Q: What is the target, and where is the site?

A: It is a bacterial PIN domain-containing protein. The site is mostly helical, with some loop residues.

Q: Here is the target: MGQIVALLDACVLYSAPLRDLFVQLAVDGVYQAKWTNQIHDEWIDSILKVRSDINRESLEYVRDLMNRHVADSMVEDYQSLIQNLILPDPKDRHILAAAIQVNARIITFNLVDFPTKILDCSNSLFHQ

And the starting binder, a nanobody: EVQLVESGGGLVQAGGSLRLSCVASGITYRSLYMAWYRQPPGNERDWVATIYLGSTEYADSVKGRFTVSRDNAKNTLYLQMNSLEPEDTATYYCWDDSLLIWGQGTLVTVSS

Predicted structure:
């Protein structure tokens, strides 16, 4: 019986203040943070669309620092779950699948894309 | 408005030491990732040192001579530069990778 396990959506990691806060909390042992390579790609792609002066390698270095400093954060082996999920936006299925794989709550600003009916079946909780 | 302001640069003889400071203002949170870069005259900006969550990394050319640290209470990043060489002559920049902003730079000149 332990800490809350939470999967961080890309919209949360996009915000530097929120990203730094959640990484610090995870390192301090307040909760167990989870993310995927696809989640990393999504927040990185979003920043690059706005900041043409930033190269991708710089943001990938931040990703690597996050992965090295936050223990057991990377979720793998969830892709087979995606095909059985029904969501308003199919491109959000990987988020829910990853959360199911590790029995994590989802931290996101986009609760409309994760209807409560699907959450009840998946045993995952959203947190805003 | 968030600003990074470097200070502590100047003229120093080879073998000497300088301590650079970078003060972050206008923010209410502590960025996890800050770095020092330098731009030698007529050259590109080169990475020098990084601090992330208390872990540090250094360019090979400065390992053992430079130390990056920070004081979170003062919201200040430091670069202690020892055993300075003429090749260390450059404008030194503070970088906050969480906010993706640069400071204005401070000039370090190392004379032989």

How are changes judged?

A: Structures and binding outcomes alike are computed by a model, not measured. Every change is to the binder, and each candidate is built on and compared with the best design so far. Numbering runs sequentially along each chain.

Q: What do p.Tyr29Thr and p.Leu32Met do in CDR1?

A: They are predicted to diminish binding sharply. Tyr29 originally rests on target Pro17 and Asp20, while Leu32 touches Asp20 and Val23 and hydrogen-bonds to Asp20 through its backbone. The candidate has no reliable placement, so its contacts are unknown.

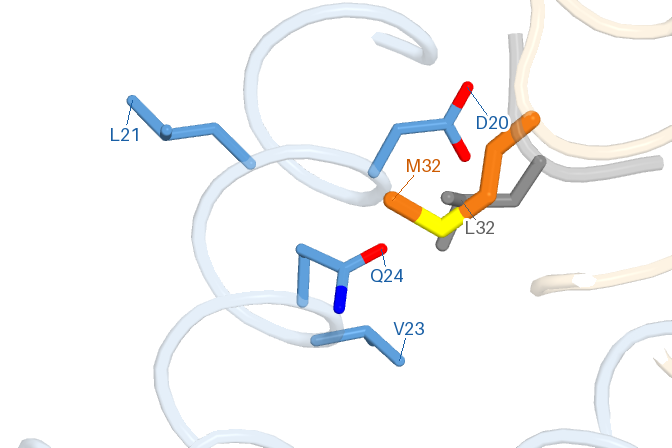
Binder p.Leu32Met near target Asp20, Leu21, Val23 and Gln24, with the old side chain gray, the new one orange and target residues blue. Only one of the repeated predictions is pictured each time, with dashes for its possible hydrogen bonds; some don't hold up in repeat predictions, and the text doesn't count them.

Q: And p.Thr50Asn in CDR2?

A: It comes out ahead in the prediction and is kept. Both side chains only graze target Tyr61, and binder Tyr29 leaves Asp20, so the contacts don't explain the gain.

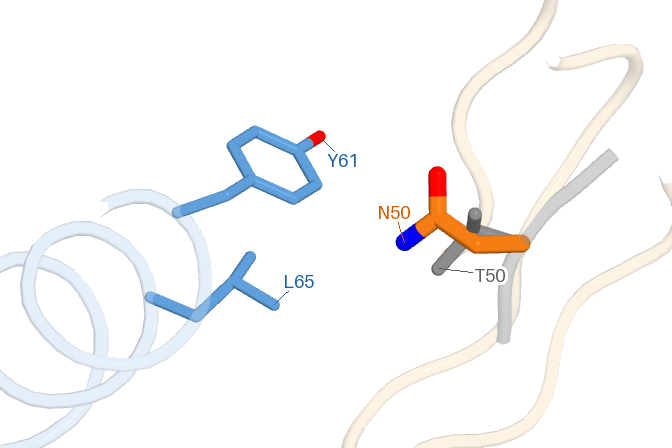
Binder p.Thr50Asn beside target Tyr61 and Leu65.

Q: What about p.Arg30Val in CDR1 with p.Ser55Val in CDR2?

A: That is a predicted loss. Arg30's faint contact with target Asp20 disappears. Val55 still touches target His69 but lacks serine's hydroxyl, so a hydrogen bond goes, which may contribute.

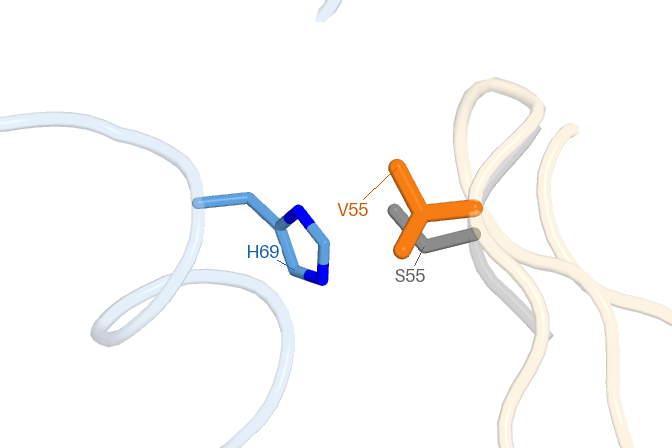
Binder p.Ser55Val beside target His69.

Q: How do p.Ser98Tyr and p.Leu100Gln fare in CDR3?

A: This candidate is less likely to bind, by the model. Position 98 trades a hydrogen bond to target Asp20 for contact with Pro17. Polar Gln100 keeps the backbone bond to target Arg51 but loses leucine's hydrophobic contact with Ile54. Binder Asp97 gains a salt bridge to Arg19, yet sits near the like-charged Asp20.

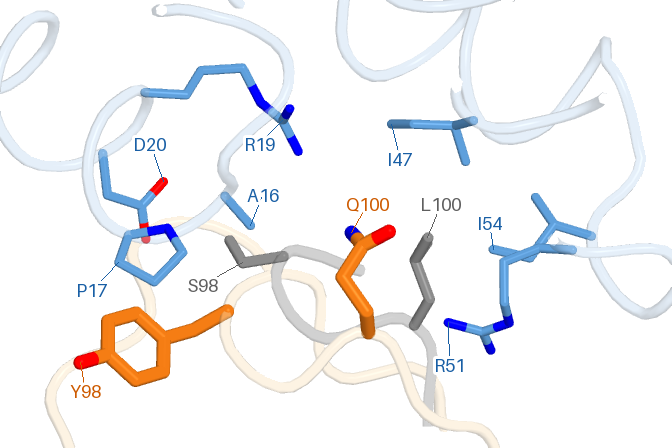
Binder p.Leu100Gln and p.Ser98Tyr near target Pro17, Asp20, Arg51 and Ile54.

Q: What follows from p.Leu32Trp with p.Tyr52Phe in CDR2?

A: A large predicted loss, with no dependable pose. Tryptophan may crowd leucine's place against target Asp20 and Val23, but Tyr52, which lies on Leu65 and His69, loses its hydroxyl at the same time.

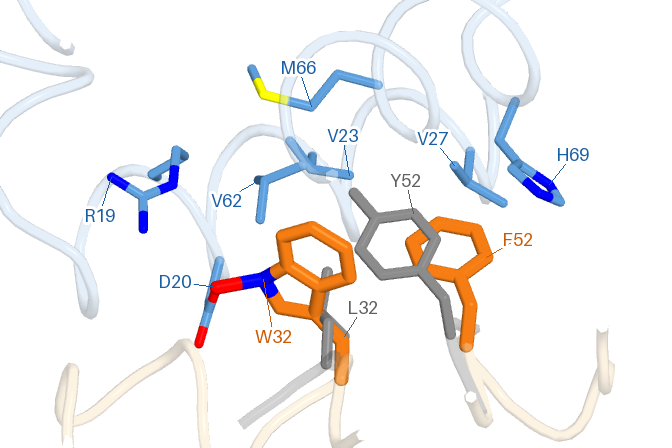
Binder p.Leu32Trp and p.Tyr52Phe near target Asp20, Val23, Met66 and His69.

Q: And p.Tyr29Leu with p.Glu57Met in CDR2?

A: They come out far behind in the prediction. They remove a ring that touches target Pro17 and a carboxylate that bonds to Tyr61 and Arg68. The model cannot settle on a complex, leaving the cause open.

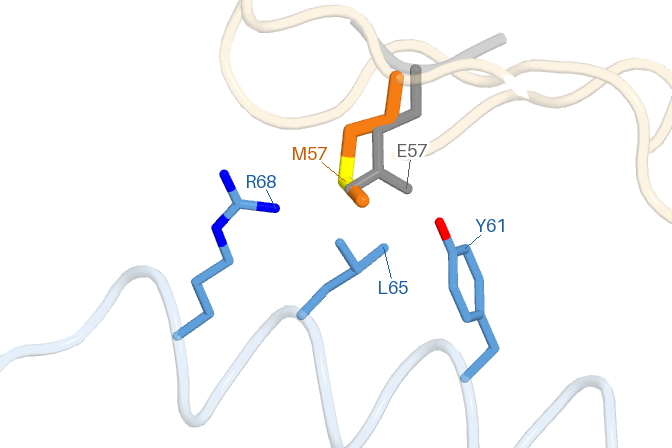
Binder p.Glu57Met near target Tyr61, Leu65 and Arg68.

Q: What about p.Glu57Leu with p.Leu100Phe?

A: The pair is predicted to diminish binding. Leu57 gives up the hydrogen bond to target Tyr61 and the salt bridge to Arg68. Phe100 adds Leu59 to its contact with Ile54, while binder Asp97 leaves Val62. Neither change's effect is isolated.

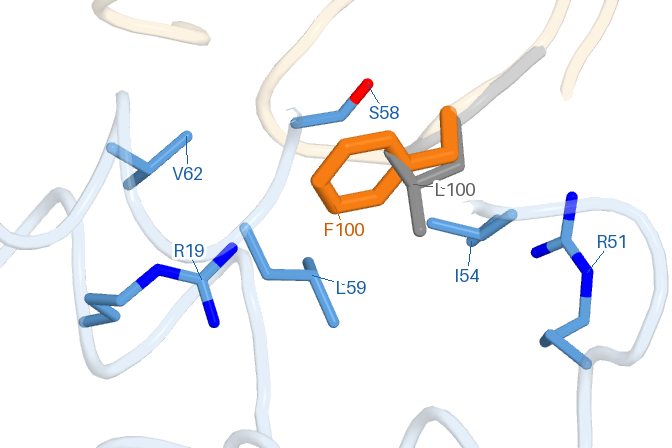
Binder p.Leu100Phe near target Arg51, Ile54 and Leu59, with the old binder laid onto the new pose.

Q: How does p.Leu32Arg do with p.Asp97Tyr in CDR3?

A: It falls behind in the prediction. Tyr97 extends its reach from target Val62 to Tyr61. Arg32, however, loses leucine's contacts with Asp20 and Val23, and forms no stable salt bridge despite the nearby acid.

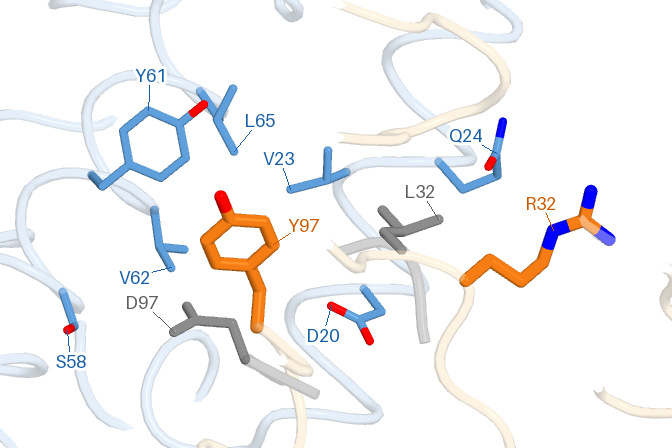
Binder p.Asp97Tyr and p.Leu32Arg near target Asp20, Val23, Tyr61 and Val62.

Q: And p.Leu32Lys with p.Tyr52His?

A: The model makes this candidate much less likely to bind and cannot place it reliably. More polar side chains may suit target Val23 and Leu65 poorly, though that is an inference without new contacts to inspect.

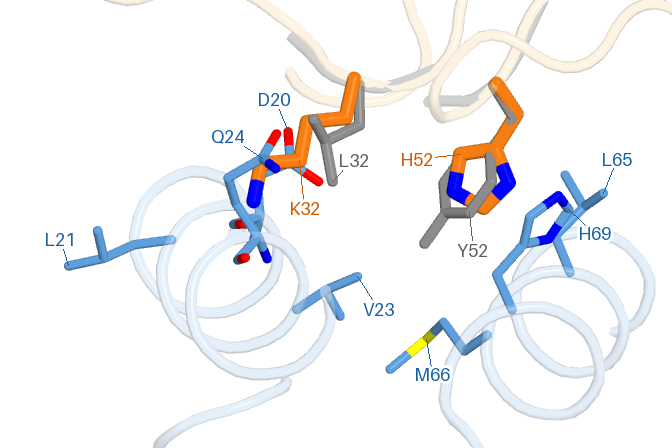
Binder p.Tyr52His and p.Leu32Lys near target Asp20, Val23, Leu65 and His69, with the variant laid onto the earlier design's pose.

Q: What do p.Tyr33Asn in CDR1 and p.Asp97Leu do?

A: Together they are predicted to boost binding, and both are carried forward. Leu97 shifts from target Val62 onto Tyr61 and Leu65, which Tyr33 vacates; Asn33 just brushes Asp20. Binder Asn50 and framework Trp47 also engage Tyr61, while Leu32 loses its contacts. Leucine plausibly suits this hydrophobic patch better than a charged aspartate.

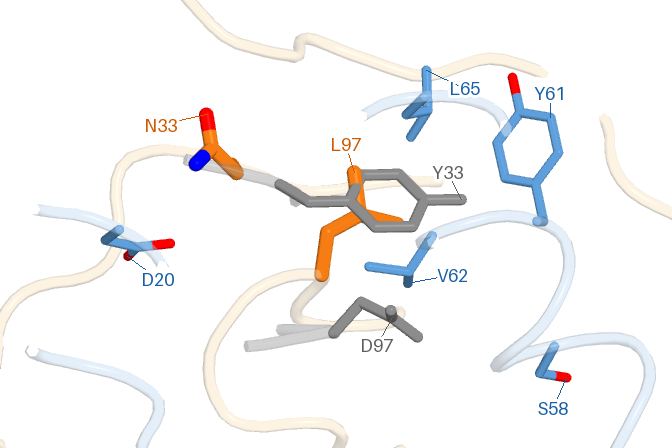
Binder p.Asp97Leu and p.Tyr33Asn near target Asp20, Tyr61, Val62 and Leu65.

Q: What about p.Leu53His in CDR2 with p.Leu100Phe?

A: They bring a predicted gain and join the best design so far. His53 keeps leucine's contact with target Val23, leaves His69, reaches Asp20 and hydrogen-bonds to Gln24. Phe100 retains Ile47 and Leu59 and adds Arg19, Trp43, Ile54 and Val62, apparently filling a largely hydrophobic pocket. Binder Asn33 now hydrogen-bonds to Asp20. Phe100 also appears in an earlier losing pair, so its setting or partner seems to matter.

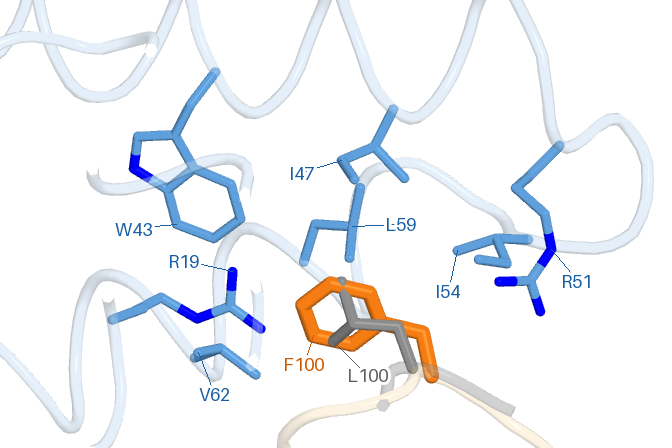
Binder p.Leu100Phe among target Arg19, Trp43, Ile47, Ile54, Leu59 and Val62.

Q: And p.Glu57Ile alone?

A: Predicted binding stays about level, so Glu57 remains. Isoleucine loses the salt bridge to target Arg68 and only skims Tyr61 and Leu65. The bridge seems dispensable in this design.

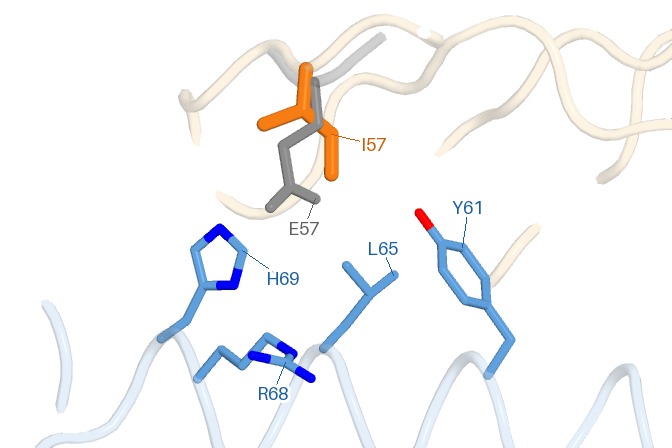
Binder p.Glu57Ile near target Tyr61, Leu65 and Arg68.

Q: What does p.Leu99Trp do in CDR3?

A: It roughly ties in the prediction and is not kept. The backbone bond to target Arg51 persists. Tryptophan reaches Ala16 and Pro17, but binder Tyr29 loses Ala16, perhaps offsetting that.

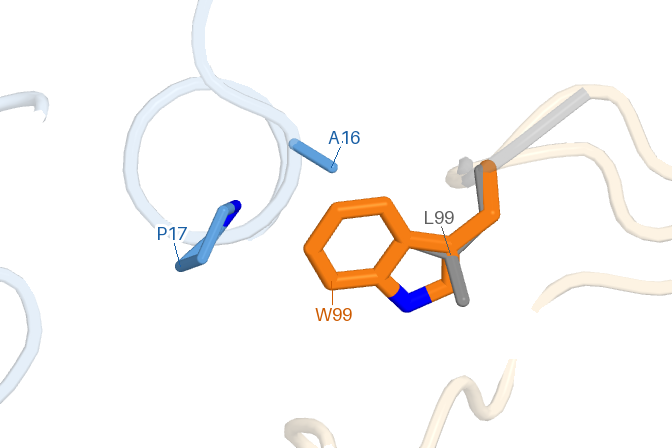
Binder p.Leu99Trp beside target Ala16 and Pro17.

Q: And p.Glu57Ser with p.Leu99Thr?

A: There is little predicted change, and neither is adopted. Ser57 loses target Arg68 and finds no lasting partner. Thr99 still bonds to Arg51 through its backbone, which may explain why different side chains serve there.

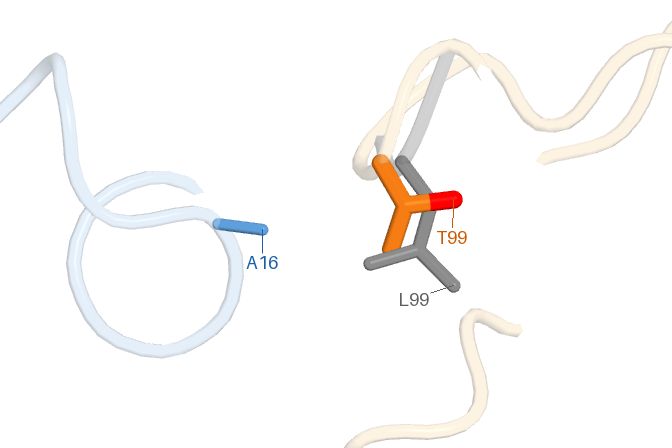
Binder p.Leu99Thr near target Ala16.

Q: How does p.Asn33Val fare?

A: It is predicted to diminish binding greatly. Valine cannot make asparagine's hydrogen bond to target Asp20 and hardly reaches Leu65. Binder Leu32 regains its old contacts, but Trp47, Tyr52 and His53 stop resting against target Tyr61, Met66 and Asp20, respectively. The cost may lie in this wider rearrangement.

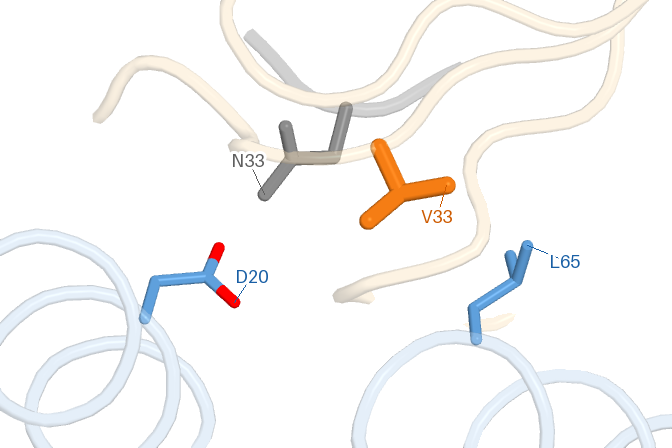
Binder p.Asn33Val near target Asp20 and Leu65.

Q: What about p.Tyr29Phe?

A: The prediction hardly moves, and Tyr29 stays. Phenylalanine loses the hydrogen bond to target Asp20 and the contacts with Ala16 and Pro17, suggesting that these add little here.

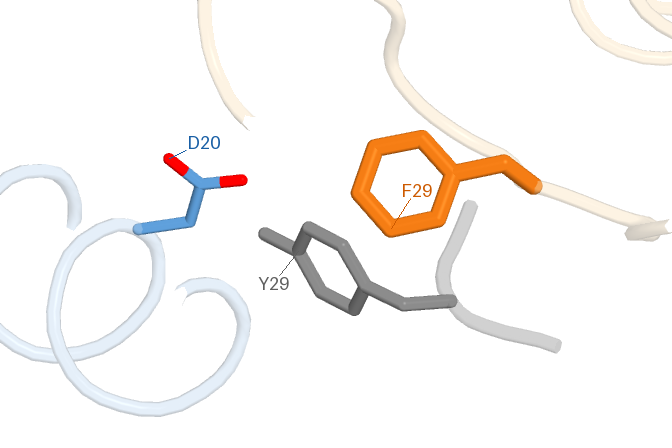
Binder p.Tyr29Phe near target Asp20, with the old binder laid onto the new pose.

Q: And p.Leu97Gly with p.Phe100Leu?

A: They come out about even in the prediction and are not retained. Gly97 leaves target Tyr61 and Leu65, while Leu100 holds Ile47, Ile54 and Leu59 but loses Arg19, Trp43 and Val62. Binder Asn33 also loses its bond to Asp20. New hydrogen bonds from binder Tyr29 to Ala16 and Leu32 to Asp20 may compensate, but the contacts don't fully explain the tie.

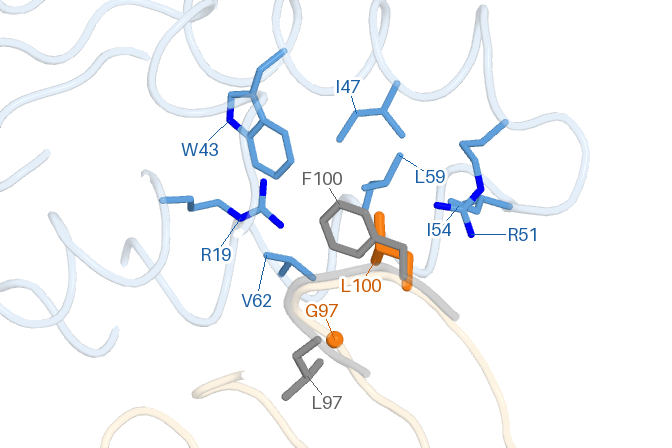
Binder p.Phe100Leu and p.Leu97Gly near target Trp43, Ile47, Ile54, Leu59 and Val62.

Q: Which design is best overall?

A: The one carrying p.Tyr33Asn, p.Thr50Asn, p.Leu53His, p.Asp97Leu and p.Leu100Phe. It comes out far ahead of the start in the prediction, with a confidently modelled interface.

Its sequence is: EVQLVESGGGLVQAGGSLRLSCVASGITYRSLNMAWYRQPPGNERDWVANIYHGSTEYADSVKGRFTVSRDNAKNTLYLQMNSLEPEDTATYYCWDLSLFIWGQGTLVTVSS

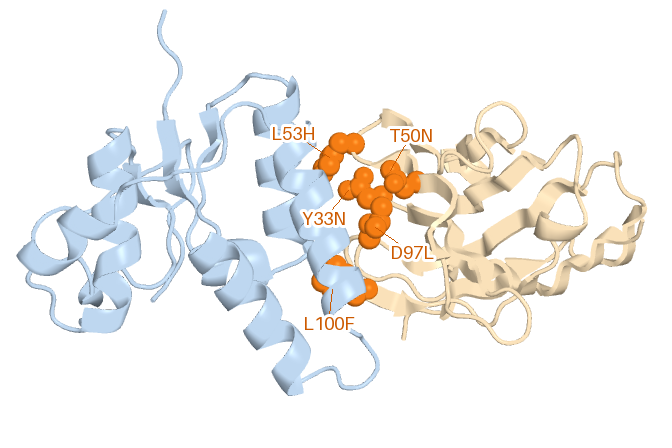
The whole final complex, with the target pale blue, the binder pale orange and side chains differing from the start as orange spheres.

Q: What does this target want from a binder?

A: The predictions favor hydrophobic cover with well-placed polar groups. Binder position 100 suits phenylalanine or leucine against target Ile47, Ile54 and Leu59, while the backbone at 99 and 100 bonds to Arg51. Binder Tyr52 covers target Val23, Leu65, Met66 and His69. Binder Trp47, Asn50 and Leu97 surround target Tyr61, although Gly97 is tolerated alongside Leu100.

On the polar side, the favored design places binder Asn33 and Ser98 at target Asp20, and His53 at Gln24. Only Asn50's gain and Asn33's advantage over valine are isolated by single changes. In this design, positions 57 and 99 tolerate varied side chains, and 29 accepts either tyrosine or phenylalanine.

Above all, the predictions argue against valine at 33. They also suggest caution in replacing Leu32 or Tyr52, putting a nonaromatic residue at 29, removing the serines at 55 and 98, or making 100 polar, though each of those predicted losses involves a second change.